# Side-chain swaps in a nanobody designed against an acyl carrier protein

The target was an acyl carrier protein from Streptomycetaceae.

Target sequence: MNHIHDEVRKFLIERGMPAEFADGDDLFAVGGLSSLMAMQIVTWVERHFDIPVRADDLRLTNFRSVESICAFIESRTSSLSVTTTGLR

Starting nanobody, numbered sequentially along the chain: DVQLVESGGGSVQAGGSLRLSCAASGRTSGISTMAWFRQAPGKEREFVVAINLNSGITSYADSVKGRFTISVDNAKDTVYLQMNSLKPEDTAVYYCAAVELDLKEDRWLRYWGLGTQVTVSS

Backbone model:
Amino acid sequence: MNHIHDEVRKFLIERGMPAEFADGDDLFAVGGLSSLMAMQIVTWVERHFDIPVRADDLRLTNFRSVESICAFIESRTSSLSVTTTGLR
Amino acid sequence: DVQLVESGGGSVQAGGSLRLSCAASGRTSGISTMAWFRQAPGKEREFVVAINLNSGITSYADSVKGRFTISVDNAKDTVYLQMNSLKPEDTAVYYCAAVELDLKEDRWLRYWGLGTQVTVSS
């Protein structure tokens, strides 16, 4: 969790989020997160953590805050660790 | 729904230029952002550039900044990628993407094209 958390915060700060935002802050209300930033976040999560983000996963609740993003990543990383076949 | 069709790919020598097009059709009025991604052989799909269709704000990957330019037509249903000073590492399948934010369902709708091949030989 701490490693994922630090990487997620670093990514967002590099893309223009202020350094003082809280992990629970709504990214769409704080820092003016846009559709452009959202597309970058999702694509970065897919690439950096090797997680498939499907249409059903593209929910604002999954990506609304640092806490939500980290929870999403952790749930999918644990699932990928257990599921090595086509049982998706 | 929304369909995205890329065109303009091809082969070119290093230092050359290509212009990609992505035509969006269908129910396009809700699309707020269009983007280009690329996938090189043996690599993951990576972000290249995006444009917010309402504000005109763009964001470029560092590897293409200064060489690639995104633009959009007046009807905002076609985006272009002008690729100058091409390098062999730009060789990839280039995918158009579009994003619609559905506030009623609190989710993004993401659309992908089928891709167009760009090959840059040294």
């Amino acid at each position: 969790m701490n490693h994922i958390h630090d990487e997620v915060r670093k990514f967002l700060i590099e893309r223009g989020m202020p350094a003082e935002f809280a992990d629970g802050d709504d990214l769409f209300a704080v820092g003016g997160l846009s559709s452009l930033m959202a597309m970058q976040i999702v694509t970065w999560v897919e690439r950096h953590f090797d997680i498939p983000v499907r249409a059903d996963d593209l929910r604002l609740t999954n990506f609304r805050s640092v806490e939500s993003i980290c929870a999403f990543i952790e749930s999918r990383t644990s699932s990928l660790s257990v599921t090595t076949t086509g049982l998706r | 729904d929304v369909q995205l069709v890329e065109s303009g790919g091809g082969s070119v020598q290093a230092g050359g230029s290509l212009r990609l097009s992505c035509a969006a059709s269908g129910r396009t009025s809700g699309i707020s952002t269009m983007a280009w991604f690329r996938q090189a052989p043996g690599k993951e799909r990576e972000f290249v550039v995006a444009i917010n269709l309402n504000s005109g704000i763009t964001s470029y990957a560092d590897s293409v900044k200064g060489r690639f330019t995104i633009s959009v037509d007046n009807a905002k249903d076609t985006v272009y990628l002008q690729m100058n000073s091409l390098k062999p590492e730009d060789t990839a399948v280039y995918y158009c993407a579009a994003v619609e934010l559905d506030l009623k369902e609190d989710r993004w709708l993401r659309y992908w094209g089928l891709g167009t091949q760009v090959t840059v030989s040294s």

All structures and changes in binding described here were predicted by computer, and none was measured.

## 1. Tryptophan 108 to leucine

Swapping tryptophan 108 to leucine in CDR3 gave a design that scored above the start, and the swap was kept. The starting nanobody could not be placed reliably on the target. Leu108 now lay against target Ala38 and Leu58 and formed a backbone-to-backbone hydrogen bond with the latter. The smaller side chain may have fitted this nonpolar patch better, letting the backbones meet.

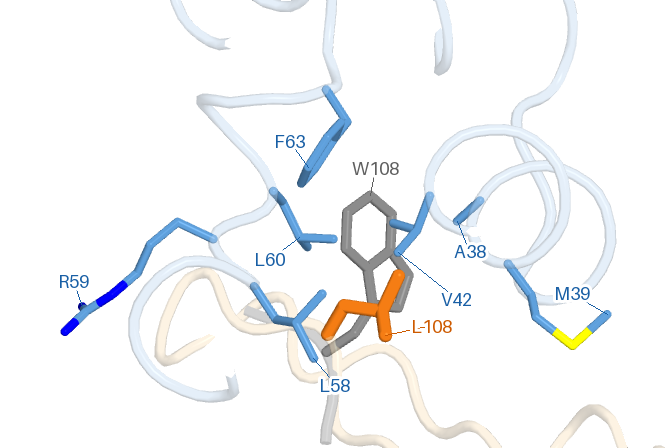
Tryptophan 108 to leucine, with the old side chain in gray, the new one in orange and target residues, including Ala38 and Leu58, in blue. Dashes in these pictures mark polar contacts in a single prediction; only those that persist from model to model count as bonds in the text.

## 2. Arginine 107 to isoleucine

Changing arginine 107 to isoleucine in CDR3 scored far below the best design so far. Arg107 had sat near target Arg59, a pairing of positive charges that would ordinarily repel. Yet removing the charge left no dependable binding geometry, a result the contacts did not explain.

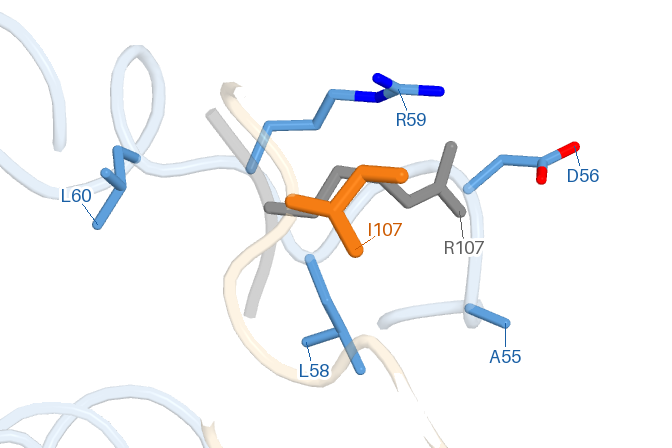
Arginine 107 to isoleucine, beside target Asp56, Leu58 and Arg59.

## 3. Leucine 103 to lysine and arginine 107 to valine

Two CDR3 swaps, leucine 103 to lysine and arginine 107 to valine, together scored far below design 1. Leu103 had grazed target Phe28 and Leu60, with Arg107 near target Arg59, but the nanobody's placement now became uncertain. A lysine beside those hydrophobic residues could have been costly, although either swap might have been responsible.

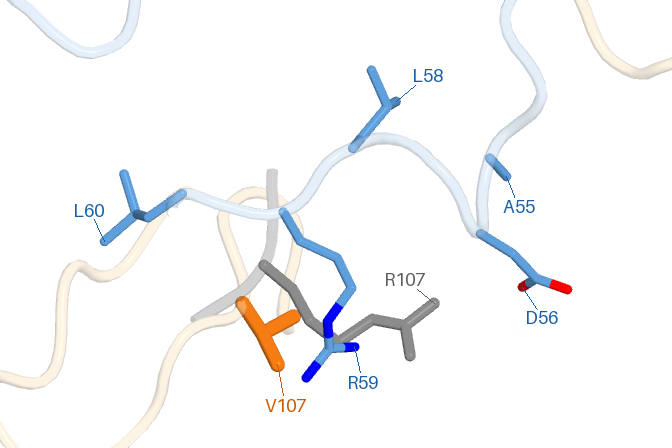
Arginine 107 to valine, with target Leu58, Arg59 and Leu60.

## 4. Arginine 107 to tryptophan

With arginine 107 changed to tryptophan, the design scored below the best so far. The bulky aromatic ring removed the positive charge near target Arg59, but again no reliable complex emerged. Relieving the apparent repulsion was not enough in this background.

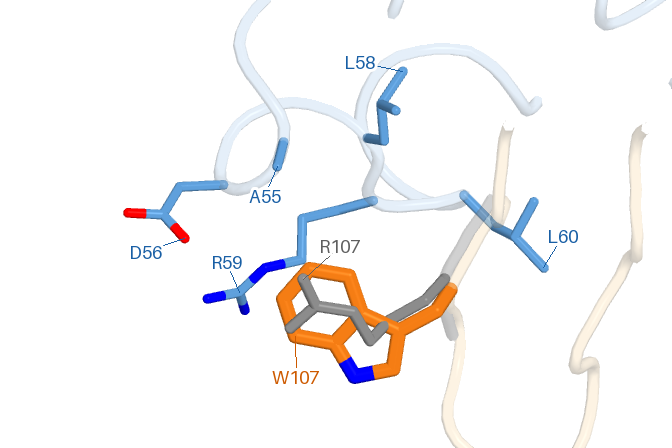
Arginine 107 to tryptophan, with target Asp56, Leu58 and Arg59.

## 5. Asparagine 52 to methionine

In CDR2, swapping asparagine 52 to methionine scored below design 1. Asn52 had rested against target Leu36, whereas the methionine design had no well-defined position on the target. Methionine would normally suit a leucine neighbour, so that contact offered no clear explanation.

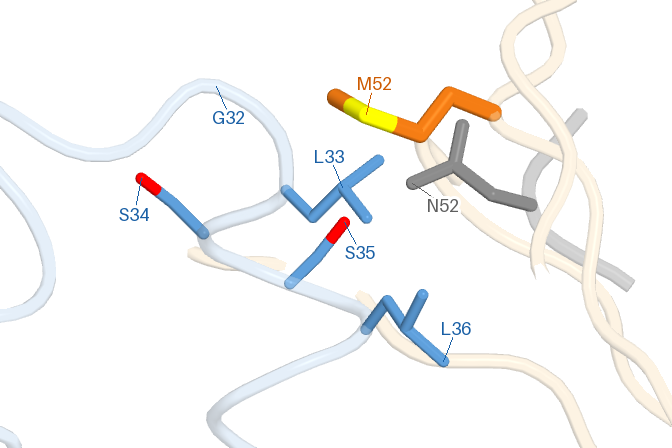
Asparagine 52 to methionine, near target Ser34, Ser35 and Leu36.

## 6. Threonine 33 to alanine and alanine 50 to aspartate

A design combining threonine 33 to alanine in CDR1 with alanine 50 to aspartate in CDR2 scored far below the best so far. Thr33 had hydrogen-bonded to target Ser35 and the backbone of target Leu36, while Ala50 had lightly touched target Leu36 and Met39. The new design could not be positioned with confidence. Losing the hydroxyl, putting a charge beside nonpolar side chains, or both could account for this.

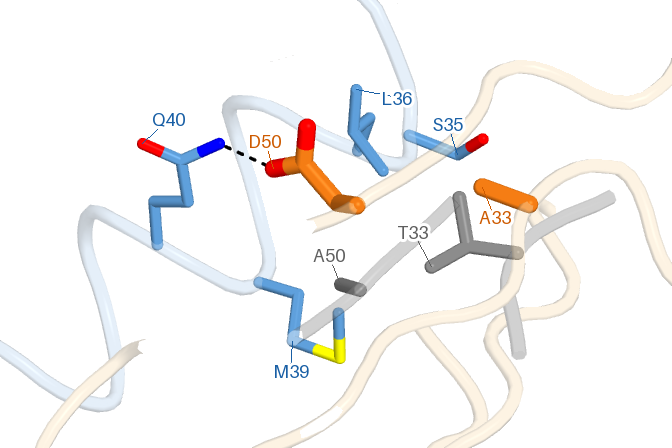
Threonine 33 to alanine and alanine 50 to aspartate, with target Ser35, Leu36 and Met39.

## 7. Valine 99 to tyrosine and arginine 107 to valine

Pairing valine 99 to tyrosine with arginine 107 to valine in CDR3 scored above design 1, and both swaps were carried forward. Val99 had contacted target Ser35 and Met39, while Tyr99 lay against Met39 alone. Val107 replaced the like-charge encounter with packing against target Arg59.

Elsewhere, binder Leu101 gained contacts with target Ser34 and Leu60. Binder Phe37 lost target Met39, and binder Asp106 lost its packing against target Leu60 and its hydrogen bond to target Thr61. Aromatic rings often pair well with methionine, and valine avoids charge repulsion, but the gain could not be assigned to either swap alone.

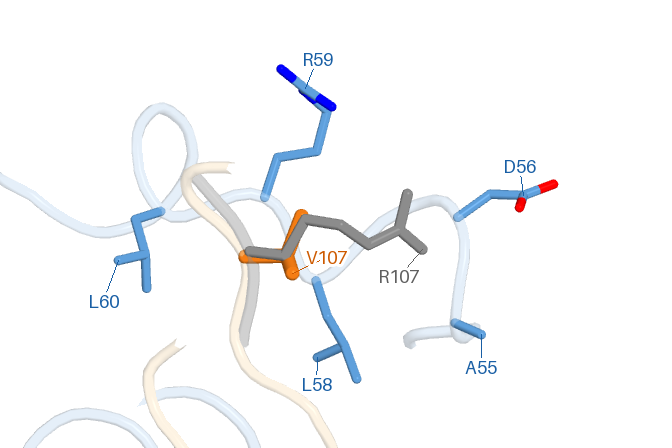
Arginine 107 to valine, alongside target Leu58, Arg59 and Leu60.

## 8. Serine 32 to glycine and aspartate 106 to asparagine

Swapping serine 32 to glycine in CDR1 and aspartate 106 to asparagine in CDR3 scored above design 7, making this the best design so far. Ser32 had hydrogen-bonded to target Ser35, which Gly32 only brushed. Asn106 kept the backbone hydrogen bond with target Leu60 and exchanged a salt bridge with target Arg64 for a neutral hydrogen bond. Both changes looked like weaker interactions, so the contacts did not explain the gain.

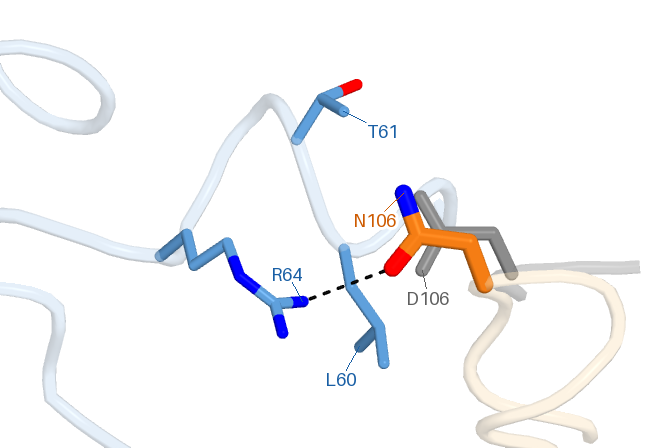
Aspartate 106 to asparagine, with target Leu60, Thr61 and Arg64.

## 9. Glycine 32 to aspartate and asparagine 106 to glycine

Changing glycine 32 to aspartate and asparagine 106 to glycine scored below design 8. Asp32 restored a hydrogen bond to target Ser35. Gly106 kept the backbone bond with target Leu60 but had no side chain to reach target Arg64. Binder Leu108 also gained contact with target Ser35, while binder Phe37 lost target Thr43. The missing Arg64 bond or a more flexible CDR3 may have mattered, though the swaps were not separated.

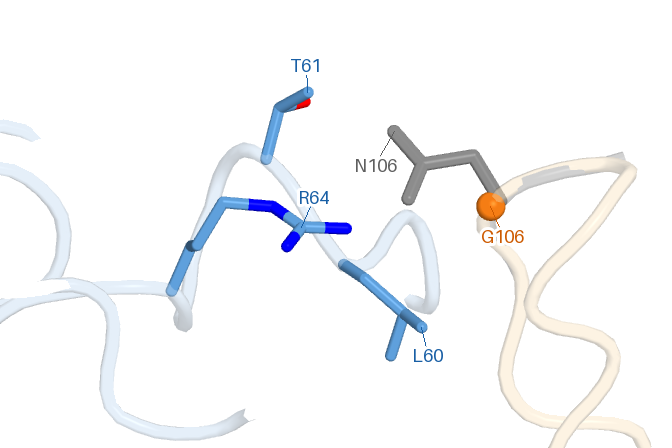
Asparagine 106 to glycine, with target Leu60, Thr61 and Arg64.

## 10. Threonine 33 to valine

The single CDR1 swap of threonine 33 to valine scored below the best design so far. Val33 still sat against target Ser35 and Leu36, but the hydrogen bonds to both were gone. Valine has nearly the shape of threonine, with a methyl in place of the hydroxyl, which suggested that this site needed hydrogen bonding as well as fit.

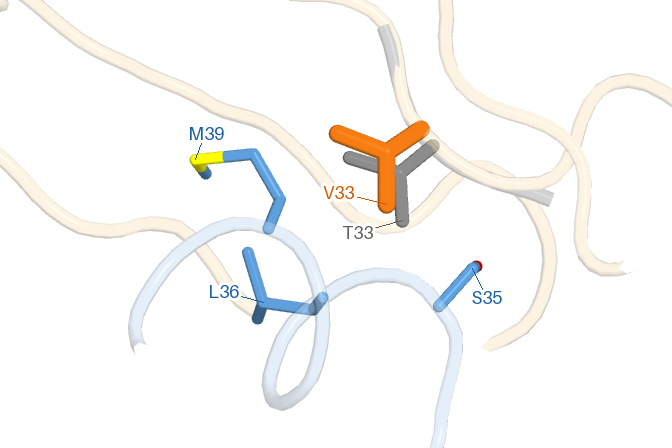
Threonine 33 to valine, with target Ser35, Leu36 and Met39.

## 11. Tyrosine 99 to leucine and asparagine 106 to leucine

The design carrying tyrosine 99 to leucine and asparagine 106 to leucine scored below design 8. Leu99 touched target Ser35 and Ala38 as well as Met39. Leu106 kept its backbone bond with target Leu60 and packed against it, but lost the hydrogen bond to target Arg64.

Binder Gly32 gained a backbone bond to target Ser35, and binder Thr33 and Ala35 reached target Met39. Meanwhile, binder Phe47, Leu101 and Val107 lost target Met39, Leu60 and Arg59, respectively. The new contacts apparently did not make up for those lost.

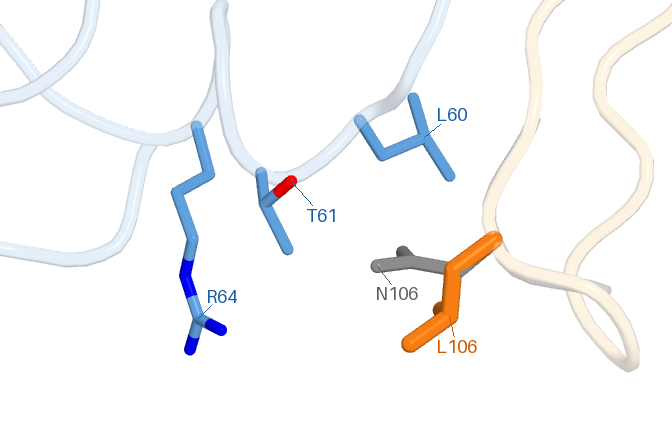
Asparagine 106 to leucine, with target Leu60, Thr61 and Arg64.

## 12. Glycine 32 to aspartate and asparagine 52 to glutamate

Together, glycine 32 to aspartate and asparagine 52 to glutamate scored below the best design so far. Asp32 made fuller contact with target Ser35, and Glu52 added a hydrogen bond to target Ser34 while staying against target Leu36. Stripping water from carboxylates at this uncharged patch may have cost more than the contacts returned.

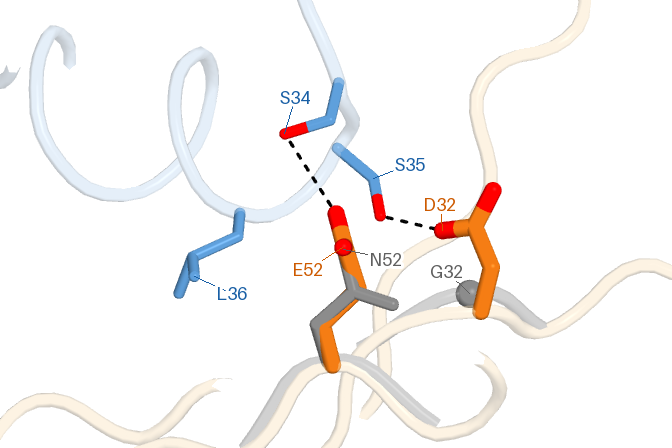
Asparagine 52 to glutamate and glycine 32 to aspartate, with target Ser34, Ser35 and Leu36.

## 13. Methionine 34 to valine

Swapping methionine 34 to valine in CDR1 scored about level with design 8 and was not kept. Neither side chain made a consistent contact with the target, in keeping with the unchanged outcome.

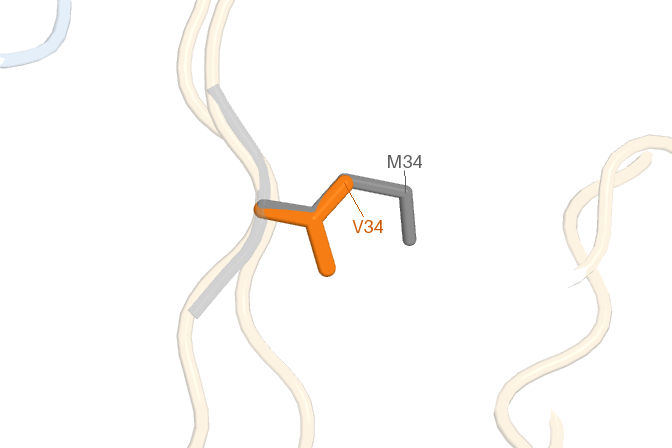
Methionine 34 to valine, with no target residue close enough to be drawn.

## 14. Threonine 33 to valine and isoleucine 57 to leucine

When threonine 33 to valine was combined with isoleucine 57 to leucine in CDR2, the design scored below the best so far. Val33 again lost the hydrogen bonds to target Ser35 and Leu36, whereas Leu57 preserved the packing against target Leu36. Given design 10, the valine was the likelier cause.

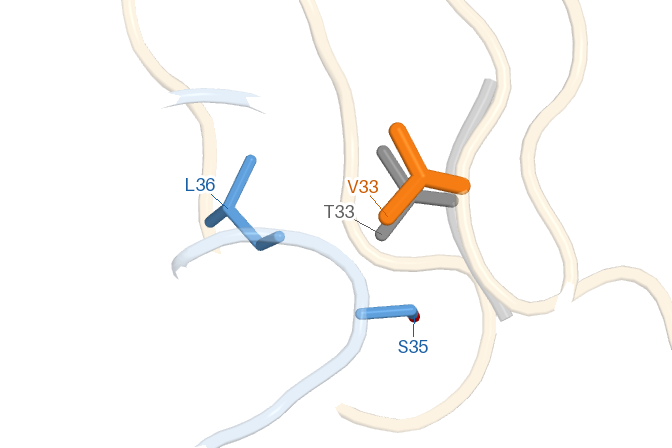
Threonine 33 to valine, beside target Ser35 and Leu36.

## 15. Isoleucine 57 to leucine

On its own, isoleucine 57 to leucine scored roughly the same as design 8, which stayed the best so far. Both isomers lay against target Leu36, and the loss of contact between binder Phe37 and target Thr43 carried no evident penalty. This further implicated Val33 in the preceding result.

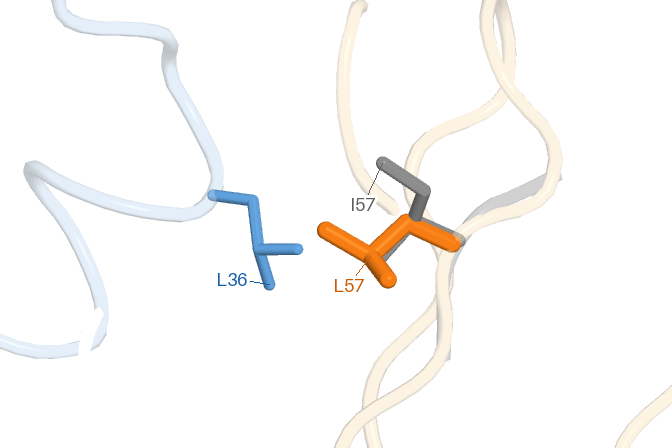
Isoleucine 57 to leucine, beside target Leu36.

## 16. Tyrosine 99 to lysine and valine 107 to isoleucine

Changing tyrosine 99 to lysine and valine 107 to isoleucine scored far below design 8. Tyr99 and Val107 had rested on target Met39 and Arg59, respectively, and without them no trustworthy arrangement was predicted. A charge beside Met39 was plausibly unfavorable, but Ile107 had also unsettled design 2, so either swap could have contributed.

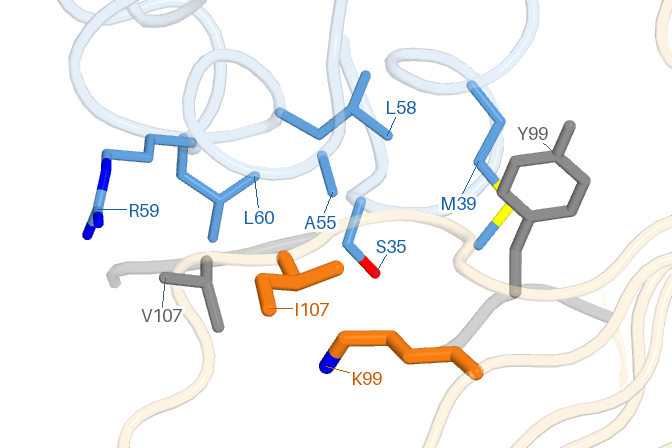
Valine 107 to isoleucine and tyrosine 99 to lysine, with target Ser35, Met39 and Arg59.

## 17. Asparagine 106 to serine and arginine 110 to tryptophan

The CDR3 swaps of asparagine 106 to serine and arginine 110 to tryptophan scored far below the best design so far. Ser106 retained the backbone bond with target Leu60 but lost the bond to target Arg64. Trp110 still touched target Leu58 but lacked the arginine's hydrogen bond to the backbone of target Val53. Binder Leu108 gained contact with target Leu60 as binder Leu101 lost it, and binder Leu103 lost target Phe28. Removing two polar anchors may have shifted the loop, though their separate effects were unknown.

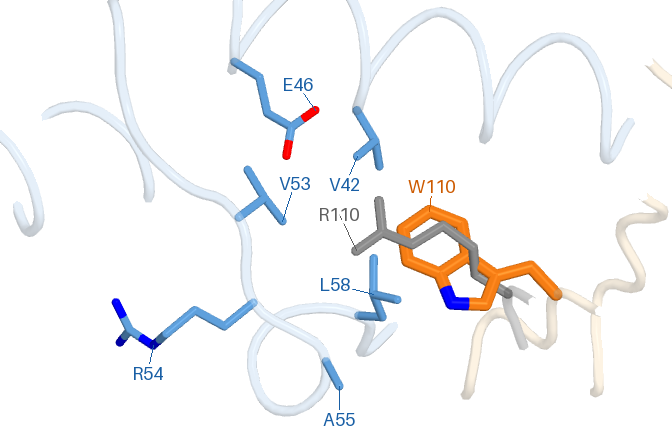
Arginine 110 to tryptophan, with target Glu46, Val53 and Leu58.

## The best design and what the predictions favored

Design 8 was the best overall and scored far above the start, with a moderately confident predicted interface. It carried Gly32, Tyr99, Asn106, Val107 and Leu108.

Final sequence: DVQLVESGGGSVQAGGSLRLSCAASGRTSGIGTMAWFRQAPGKEREFVVAINLNSGITSYADSVKGRFTISVDNAKDTVYLQMNSLKPEDTAVYYCAAYELDLKENVLLRYWGLGTQVTVSS

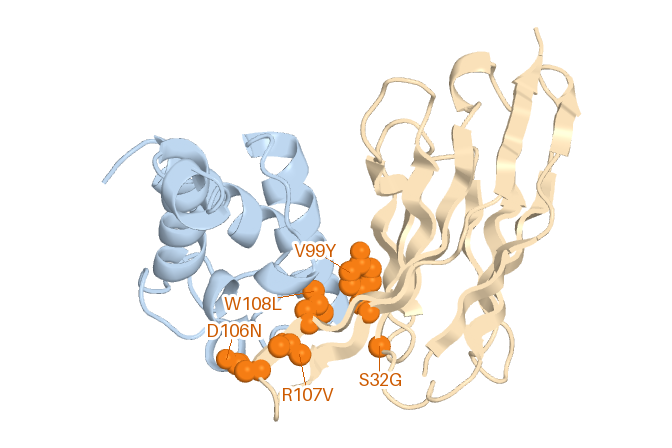
The final complex, with the target in pale blue, the binder in pale orange and side chains that differ from the start as orange spheres.

The predictions favored a CDR3 that covered the target's nonpolar surface: Leu108 on target Ala38 and Leu58, aromatic Tyr99 on target Met39, and Leu101 and Leu103 on target Phe28. Compact Val107 lay against target Arg59, although it improved a design only alongside Tyr99. Outside this loop, binder Asn52 and either isoleucine or leucine at position 57 met target Leu36. Framework Phe37 and Phe47, which were never swapped, covered target Thr43.

The favored design also held this packing with hydrogen bonds. The clearest case was the hydroxyl-bearing Thr33 at target Ser35 and Leu36. Binder positions 106 and 108 paired with the backbone of target Leu60 and Leu58, while Asn106 reached target Arg64 and Arg110 reached the backbone of target Val53. Support for those last two side chains came only from paired swaps.

The predictions disfavored tryptophan at binder position 108, isoleucine or tryptophan at 107, methionine at 52, and trading hydrogen bonds for hydrophobic contact. Designs that introduced charges near uncharged target residues, at binder positions 32, 50, 52, 99 or 103, also scored lower, though each carried a second swap.